Student: Which surface of the target does this binder cover?

Tutor: A patch near the C-terminus of a histidine phosphatase family protein from Ferrimonas, formed by the end of a helix and the loops that follow. The 63-residue minibinder meets it with helices 1 and 3. Every structure and outcome here is computed, not measured.

Student: The target sequence is: MSLFYCRHGRTQWNELGTLQGTFDSPLTEAGKIQARESGRLAAIHAPQLIYCSELKRARHSAELANLCLSVPVLTSPLLNERCFGALQGLDRTTHPRWWQAYTNRDQQNCMAIPGSEAASEVACRIRAFWTEMKQMHGDTRILVVGHGEWFKIAMSLAWGIPPWSGAPPLPDNGRVWSLEEMSGLMPEQQSA

The starting binder, our initial baseline, is: MTKFERYRSIIQRASDFLQANPKDWKTNPDFAEILKERDKVKEEDGELAEMFLEVFDSLLKKA

A model of the two together, with the target as the first chain:
């Protein structure tokens, strides 16, 4: 199994600095260009399948990337972005304690924001996705279309550092990463 | 050991050390050995080396 990753194209709320999490906004025109370019870059790896999150920005990006790939597109809720709870969609000038908790999210597992998802909960979904892909698609080349916080936490798992580390940077839009060597995402090995 | 496993070991040891020693890592000889290992990666090519260096430098900035 070979996994390749790209972030969805830029959205209107990315341009505004508004947290989306489990909410959505449309891709910008630049975001659509990025999504098509991600497909073109991914073609070098000859992916046989696309998995994307259920969120519209990821599904739209996957459709655009697929224009040059022409493979099946499947969704998984395990690929959804981290939920930021009650802070999602809010103006930066409101709730300064919640914005501080978000800003400091890379120092602790939980954000003090009602309804928000802990870094360890995202990590759990990432491990489950990896397990499911290995079981269902053992020798398949798969392009994953997903989200920034999901990828940061996945990279922390891969490097063997805490899920809330924040050391891995947010991924750029319009780039493709290979995840196949990332043993830190593997489930526990069974004893022989 | 794969290239990824070697890089991961360096990052894990750096992360553990910085967590335990947030203020004196710059002068600590045990961390100096970790920095020498990081510096060898600067002479290596490839996307994995670039990803490693971004993560390592980010750990230092957050220390």
């Amino acid at each position: 199994m070979s996994l390749f990753y790209c972030r969805h194209g830029r959205t209107q709320w990315n341009e505004l600095g508004t947290l989306q999490g489990t909410f959505d906004s449309p891709l910008t025109e630049a975001g659509k260009i990025q999504a098509r370019e991600s497909g073109r870059l991914a073609a070098i790896h000859a992916p046989q399948l696309i998995y994307c999150s259920e969120l519209k920005r990821a599904r739209h990006s996957a459709e655009l990337a697929n224009l040059c790939l022409s493979v099946p597109v499947l969704t998984s809720p395990l690929l959804n972005e981290r939920c930021f709870g009650a802070l999602q969609g809010l103006d930066r000038t409101t709730h300064p304690r919640w914005w501080q908790a978000y800003t400091n999210r890379d120092q602790q597992n939980c954000m003090a924001i009602p309804g928000s998802e802990a870094a360890s909960e995202v990590a759990c979904r990432i491990r489950a996705f990896w397990t499911e892909m290995k079981q269902m698609h053992g020798d398949t080349r798969i392009l994953v279309v997903g989200h920034g916080e999901w990828f940061k936490i996945a990279m922390s798992l891969a490097w063997g550092i805490p899920p809330w580390s924040g050391a891995p940077p947010l991924p750029d839009n319009g780039r493709v990463w290979s995840l196949e060597e990332m043993s830190g995402l593997m489930p526990e090995q069974q004893s022989a | 050991m794969t290239k990824f496993e070697r890089y991961r070991s360096i990052i894990q040891r750096a992360s553990d050390f910085l967590q335990a020693n947030p203020k004196d890592w710059k002068t600590n000889p045990d961390f100096a050995e970790i920095l020498k290992e990081r510096d060898k990666v600067k002479e290596e090519d490839g996307e994995l080396a670039e990803m490693f260096l971004e993560v390592f430098d980010s750990l230092l900035k957050k220390a």

Residues we name with numbers above 100 are then the target's, and the rest are the binder's. Is the candidate F4K+V55D predicted to bind better than the baseline, worse, or the same?

Tutor: Far worse. F4 in helix 1 lies against the target's A158, W159, E181 and M182, and V55 in helix 3 against W159 and P168. With both mutations, no reliable binding arrangement emerges. Putting charges on these largely nonpolar surfaces is probably costly, though the blame can't be divided.

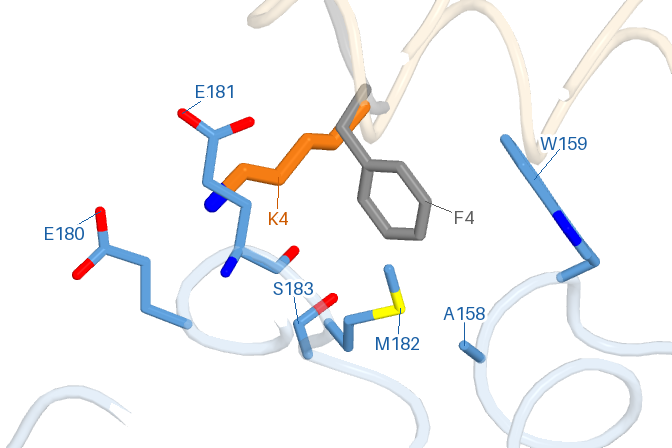
F4K laid onto the baseline pose near the target's A158, W159, E181 and M182, with the old side chain gray, the new one orange and target residues blue. Dashes in these pictures mark polar contacts in a single prediction; a bond that most other predictions lack is treated as absent in the text.

Student: Does Y7E+L59F strengthen or weaken the modelled complex?

Tutor: It weakens it greatly. Y7 rests on the target's W159 and L59 on A167, but this candidate has no dependable pose. Glutamate may be a poor substitute for a ring beside tryptophan, or phenylalanine may be too bulky at 59.

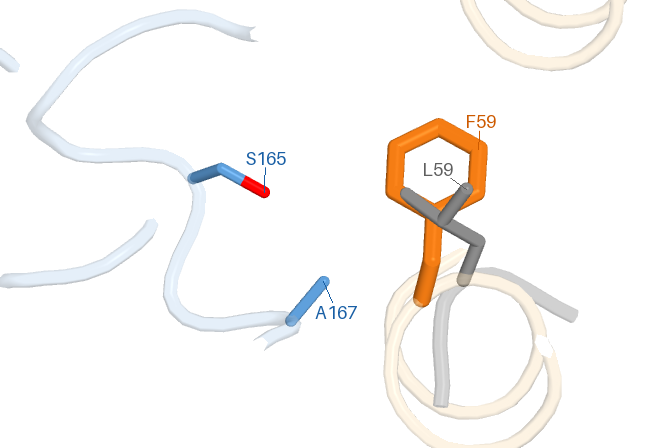
L59F laid onto the baseline pose, beside the target's S165 and A167.

Student: What is the predicted effect of E54Q on binding?

Tutor: Neutral. E54 in helix 3 leans on the target's P169, which glutamine only grazes. Neither that contact nor the charge seems important at this stage, and the baseline stays.

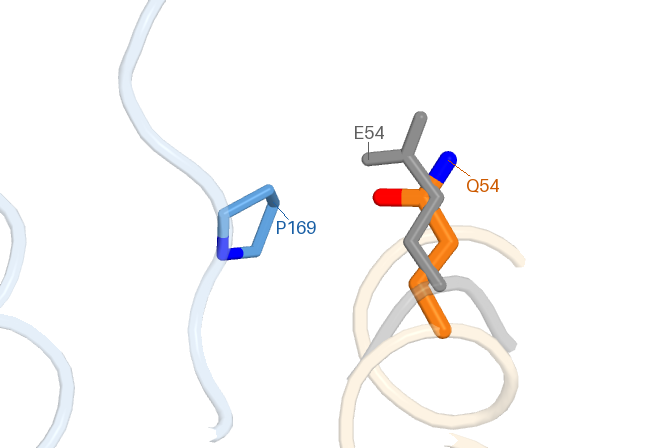
E54Q beside the target's P169.

Student: Would E47D+L59A be preferred over the baseline for engaging the target?

Tutor: No, the baseline is predicted to bind far better. E47 forms a salt bridge with the target's R175, and L59 covers A167. Both mutations shorten a side chain, perhaps leaving its partner out of reach, and the candidate finds no convincing placement.

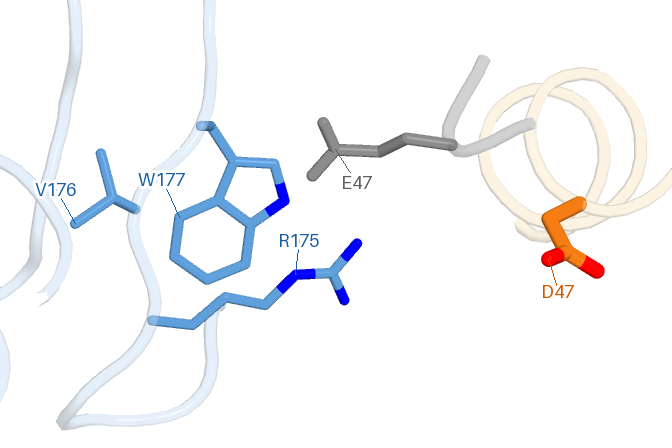
E47D laid onto the baseline pose, near the target's R175, V176 and W177.

Student: Does I11F make the binder less effective in the predictions?

Tutor: Yes, much less. I11 in helix 1 sits against the target's W159, and this mutation alone leaves the pose uncertain. Phenylalanine is hydrophobic too, so the likely trouble is fitting a broad, rigid ring where a compact branched chain was.

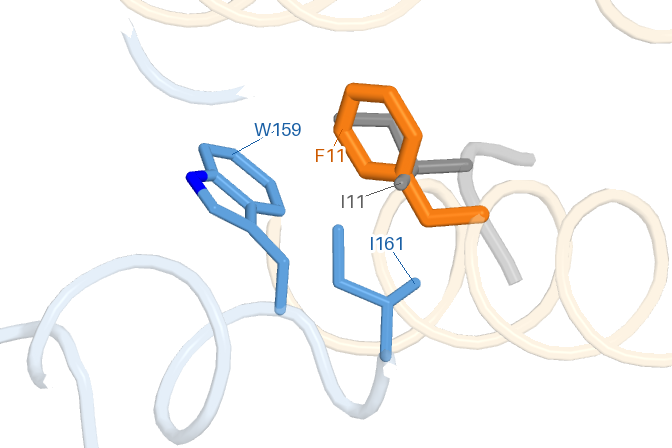
I11F near the target's W159 and I161.

Student: Is R8I+E50K expected to be better, worse, or the same?

Tutor: Far worse, with no trustworthy pose. R8 lies along the target's W159 and hydrogen-bonds to the backbone of A158, which an isoleucine side chain cannot do. E50 has no lasting target contact, so I suspect R8I, although reversing the charge at 50 could also matter.

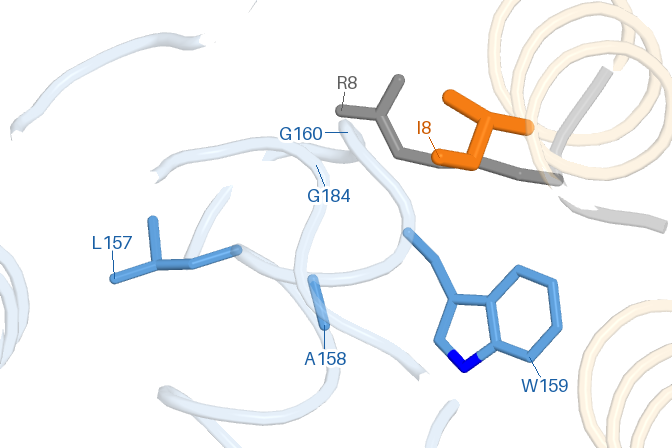
R8I near the target's A158, W159 and G160.

Student: Does E50Q+F52Y strengthen or weaken the predicted complex?

Tutor: It weakens it. Position 50 has no persistent contact before or after, while Y52 settles against the target's W159, which F52 only brushes. The contacts don't explain the loss, and touching more of the target evidently guarantees nothing.

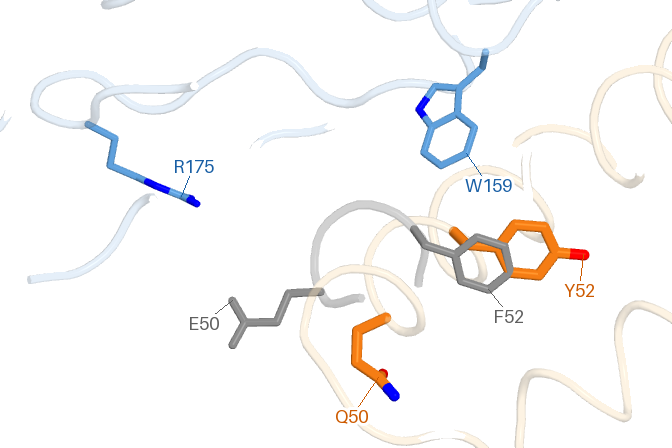
E50Q+F52Y with the target's W159 and R175.

Student: What effect is S15H expected to have on binding?

Tutor: Positive. S15 in helix 1 touches the target's I161, and histidine keeps that contact while extending to P162. Its ring plausibly covers nonpolar loop surface that serine is too small to reach. This candidate becomes the baseline.

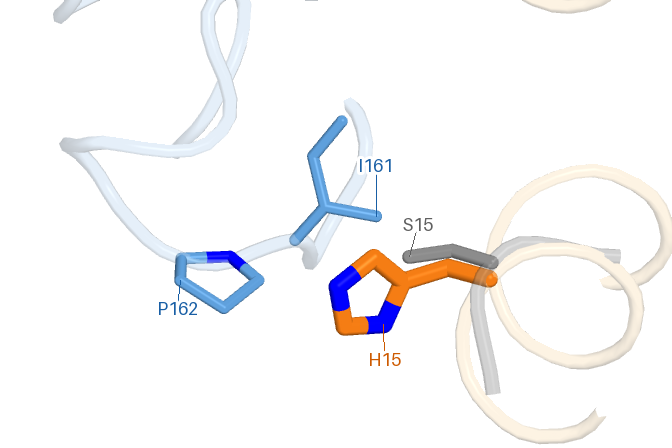
S15H beside the target's I161 and P162.

Student: Would F4Y+K62E be preferred over that baseline?

Tutor: Yes, it is predicted to bind better, and both mutations carry forward. Y4 keeps F4's packing on the target's A158, W159 and M182, gives up E181 and L185, and adds a hydrogen bond to the A158 backbone. E62 still touches G166 but loses K62's salt bridge with D106. Adding a hydroxyl while keeping the ring is an appealing explanation, but neither mutation appears alone.

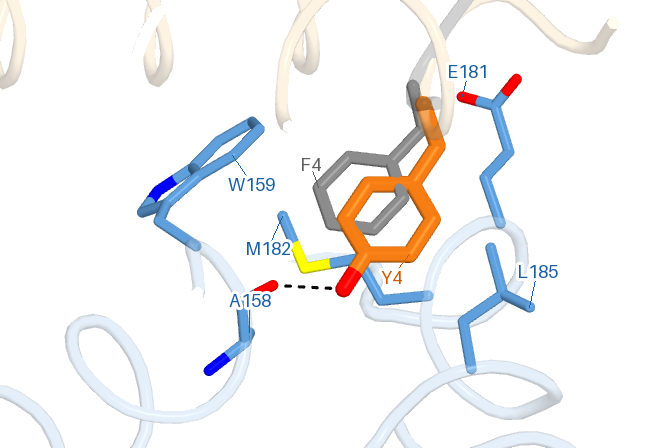
F4Y among the target's A158, W159, E181, M182 and L185.

Student: Does Y4D+Y7T make the binder less effective in the modelled complex?

Tutor: Yes, far less. Both tyrosines lie against the target's W159, and Y4 also bonds to the A158 backbone. With small polar side chains in their place, no credible pose remains, presumably because so much aromatic packing is gone.

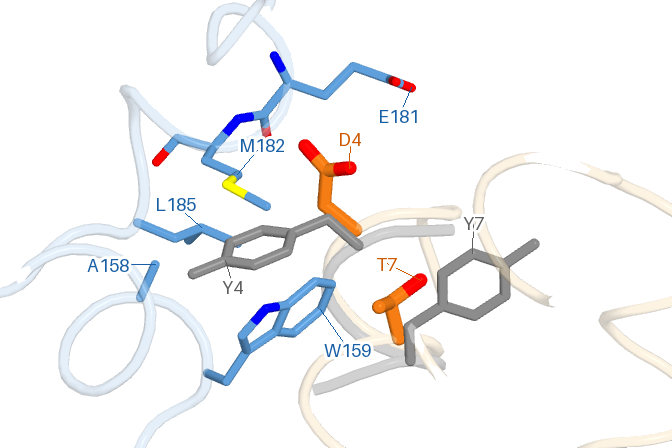
Y4D+Y7T laid onto the baseline pose, near the target's A158, W159 and M182.

Student: Is M51R predicted to be better, worse, or the same?

Tutor: Far worse. In this baseline, M51 in helix 3 nestles against the target's W177 and M182. Arginine keeps W177, loses M182 and brings its positive charge close to R175, and the binder shifts position. Repulsion and lost hydrophobic packing probably both contribute.

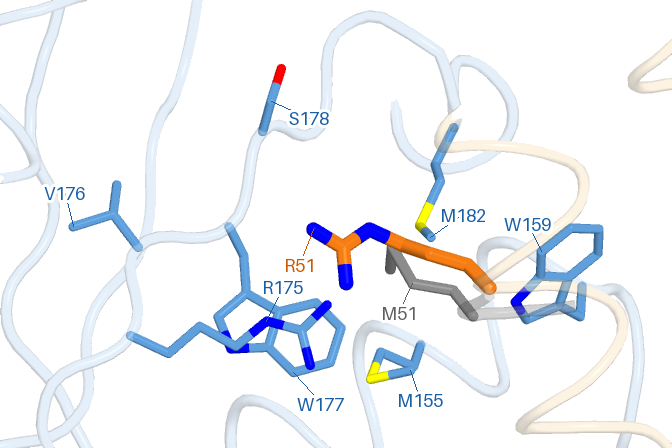
M51R near the target's R175, W177 and M182.

Student: Does E47N+S58H strengthen or weaken the computed complex?

Tutor: It strengthens it, giving a new baseline with both mutations. N47 retains E47's hydrogen bond to the backbone of the target's S178, but drops the R175 salt bridge and the W177 contact. H58 keeps serine's packing and backbone hydrogen bond at A167, adds a bond to the G166 backbone, and reaches P169. That fuller grip on the loop may drive the gain, though the mutations aren't separated.

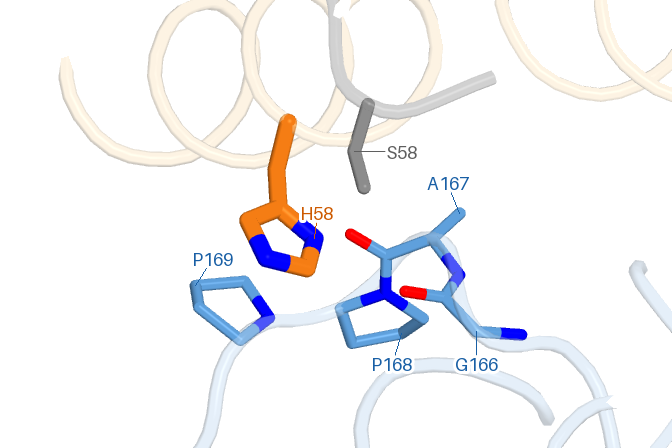
S58H beside the target's G166, A167, P168 and P169.

Student: What is the predicted effect of Y4D by itself?

Tutor: Negative, and strongly so. Y4 now hydrogen-bonds to the backbones of the target's A158 and G184, and packs against both as well as W159 and M182. With aspartate, the binder has no well-defined pose. A short acid probably cannot fill that space, and the loss occurs even with Y7 intact.

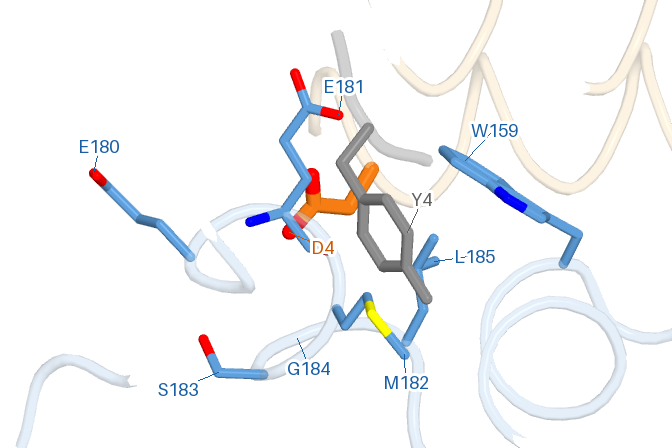
Y4D near the target's W159, E181, M182 and G184.

Student: Would Y4E+N47D be preferred over the baseline?

Tutor: No, the baseline is expected to bind far better. E4 loses tyrosine's hydrogen bonds and lies against the target's L185 and the like-charged E181. D47 only skims S178, where N47 bonds to the backbone. New contacts, R8 with L185 and M51 with M155, apparently don't compensate. The result fits the other losses with a charge at 4, though D47 may share the blame.

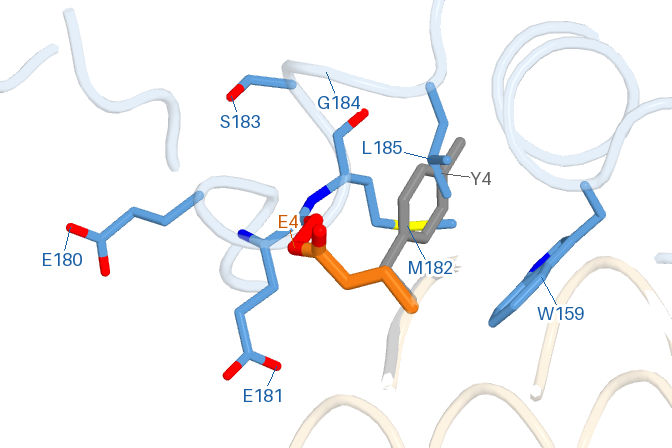
Y4E near the target's W159, E181 and L185.

Student: Does Q12N+H58S leave the binder less effective in the predictions?

Tutor: Yes, much less. N12 keeps Q12's hydrogen bond to the backbone of the target's G160 but loses the packing there. S58 holds A167 but lets go of G166 and P169. Elsewhere, I11 loses I161 and V55 loses A167 and P168, although E62 picks up contacts with G166 and the A167 backbone. This supports a role for H58 without isolating it.

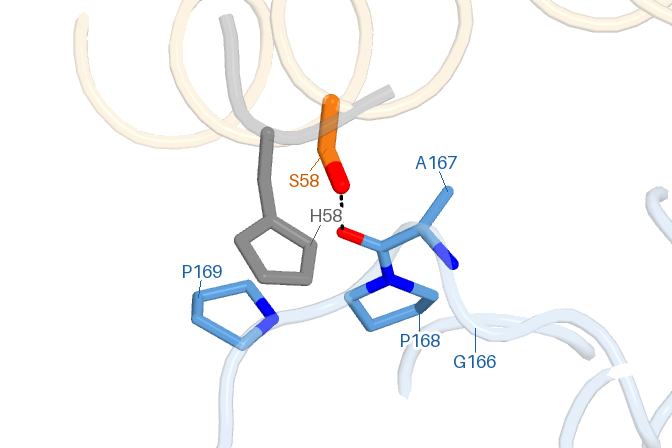
H58S beside the target's G166, A167, P168 and P169.

Student: Which design comes out best overall?

Tutor: The one carrying F4Y+S15H+E47N+S58H+K62E. It is predicted to bind far better than the start, and its modelled interface is confident. Its sequence is: MTKYERYRSIIQRAHDFLQANPKDWKTNPDFAEILKERDKVKEEDGNLAEMFLEVFDHLLKEA

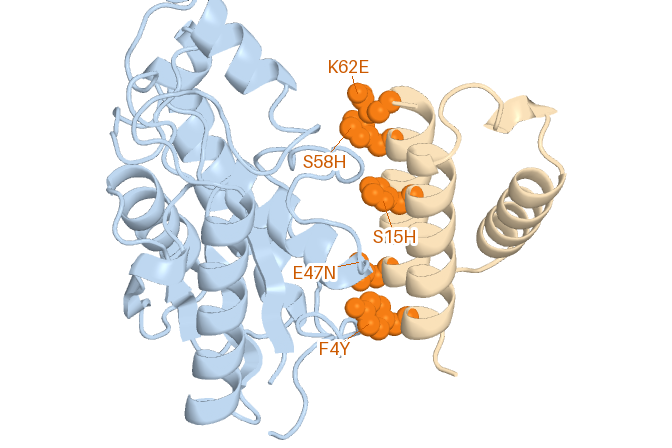
The whole final complex, with the target pale blue, the binder pale orange and the side chains that differ from the start as orange spheres.

Student: So what does this target want from a binder?

Tutor: The predictions favor a snug hydrophobic and aromatic surface around the target's W159, supplied by the binder's Y4, Y7, I11, L48, F52 and V55 and the long chain of R8. They favor isoleucine over phenylalanine at 11, and an uncharged methionine at 51 against W177 and M182.

Around that core, the best design uses side chains that hydrogen-bond to the target's backbone: Y4 and R8 to A158, Q12 to G160, N47 to S178, and H58 to G166 and A167. Histidine suits the loops, with H15 covering I161 and P162 and bonding to S165, and H58 reaching P169 while L59 rests on A167. The original salt bridges from 47 and 62 appear dispensable, although E54 pairs with R175 in the final model.

The clearest things to avoid are aspartate at 4, a bulky ring at 11, and arginine at 51 near the target's R175. The predictions also disfavor other charges at 4, a charge at 7 or 55, and shorter side chains at 8, 12, 58 or 59, but those warnings are less certain because they come from paired mutations.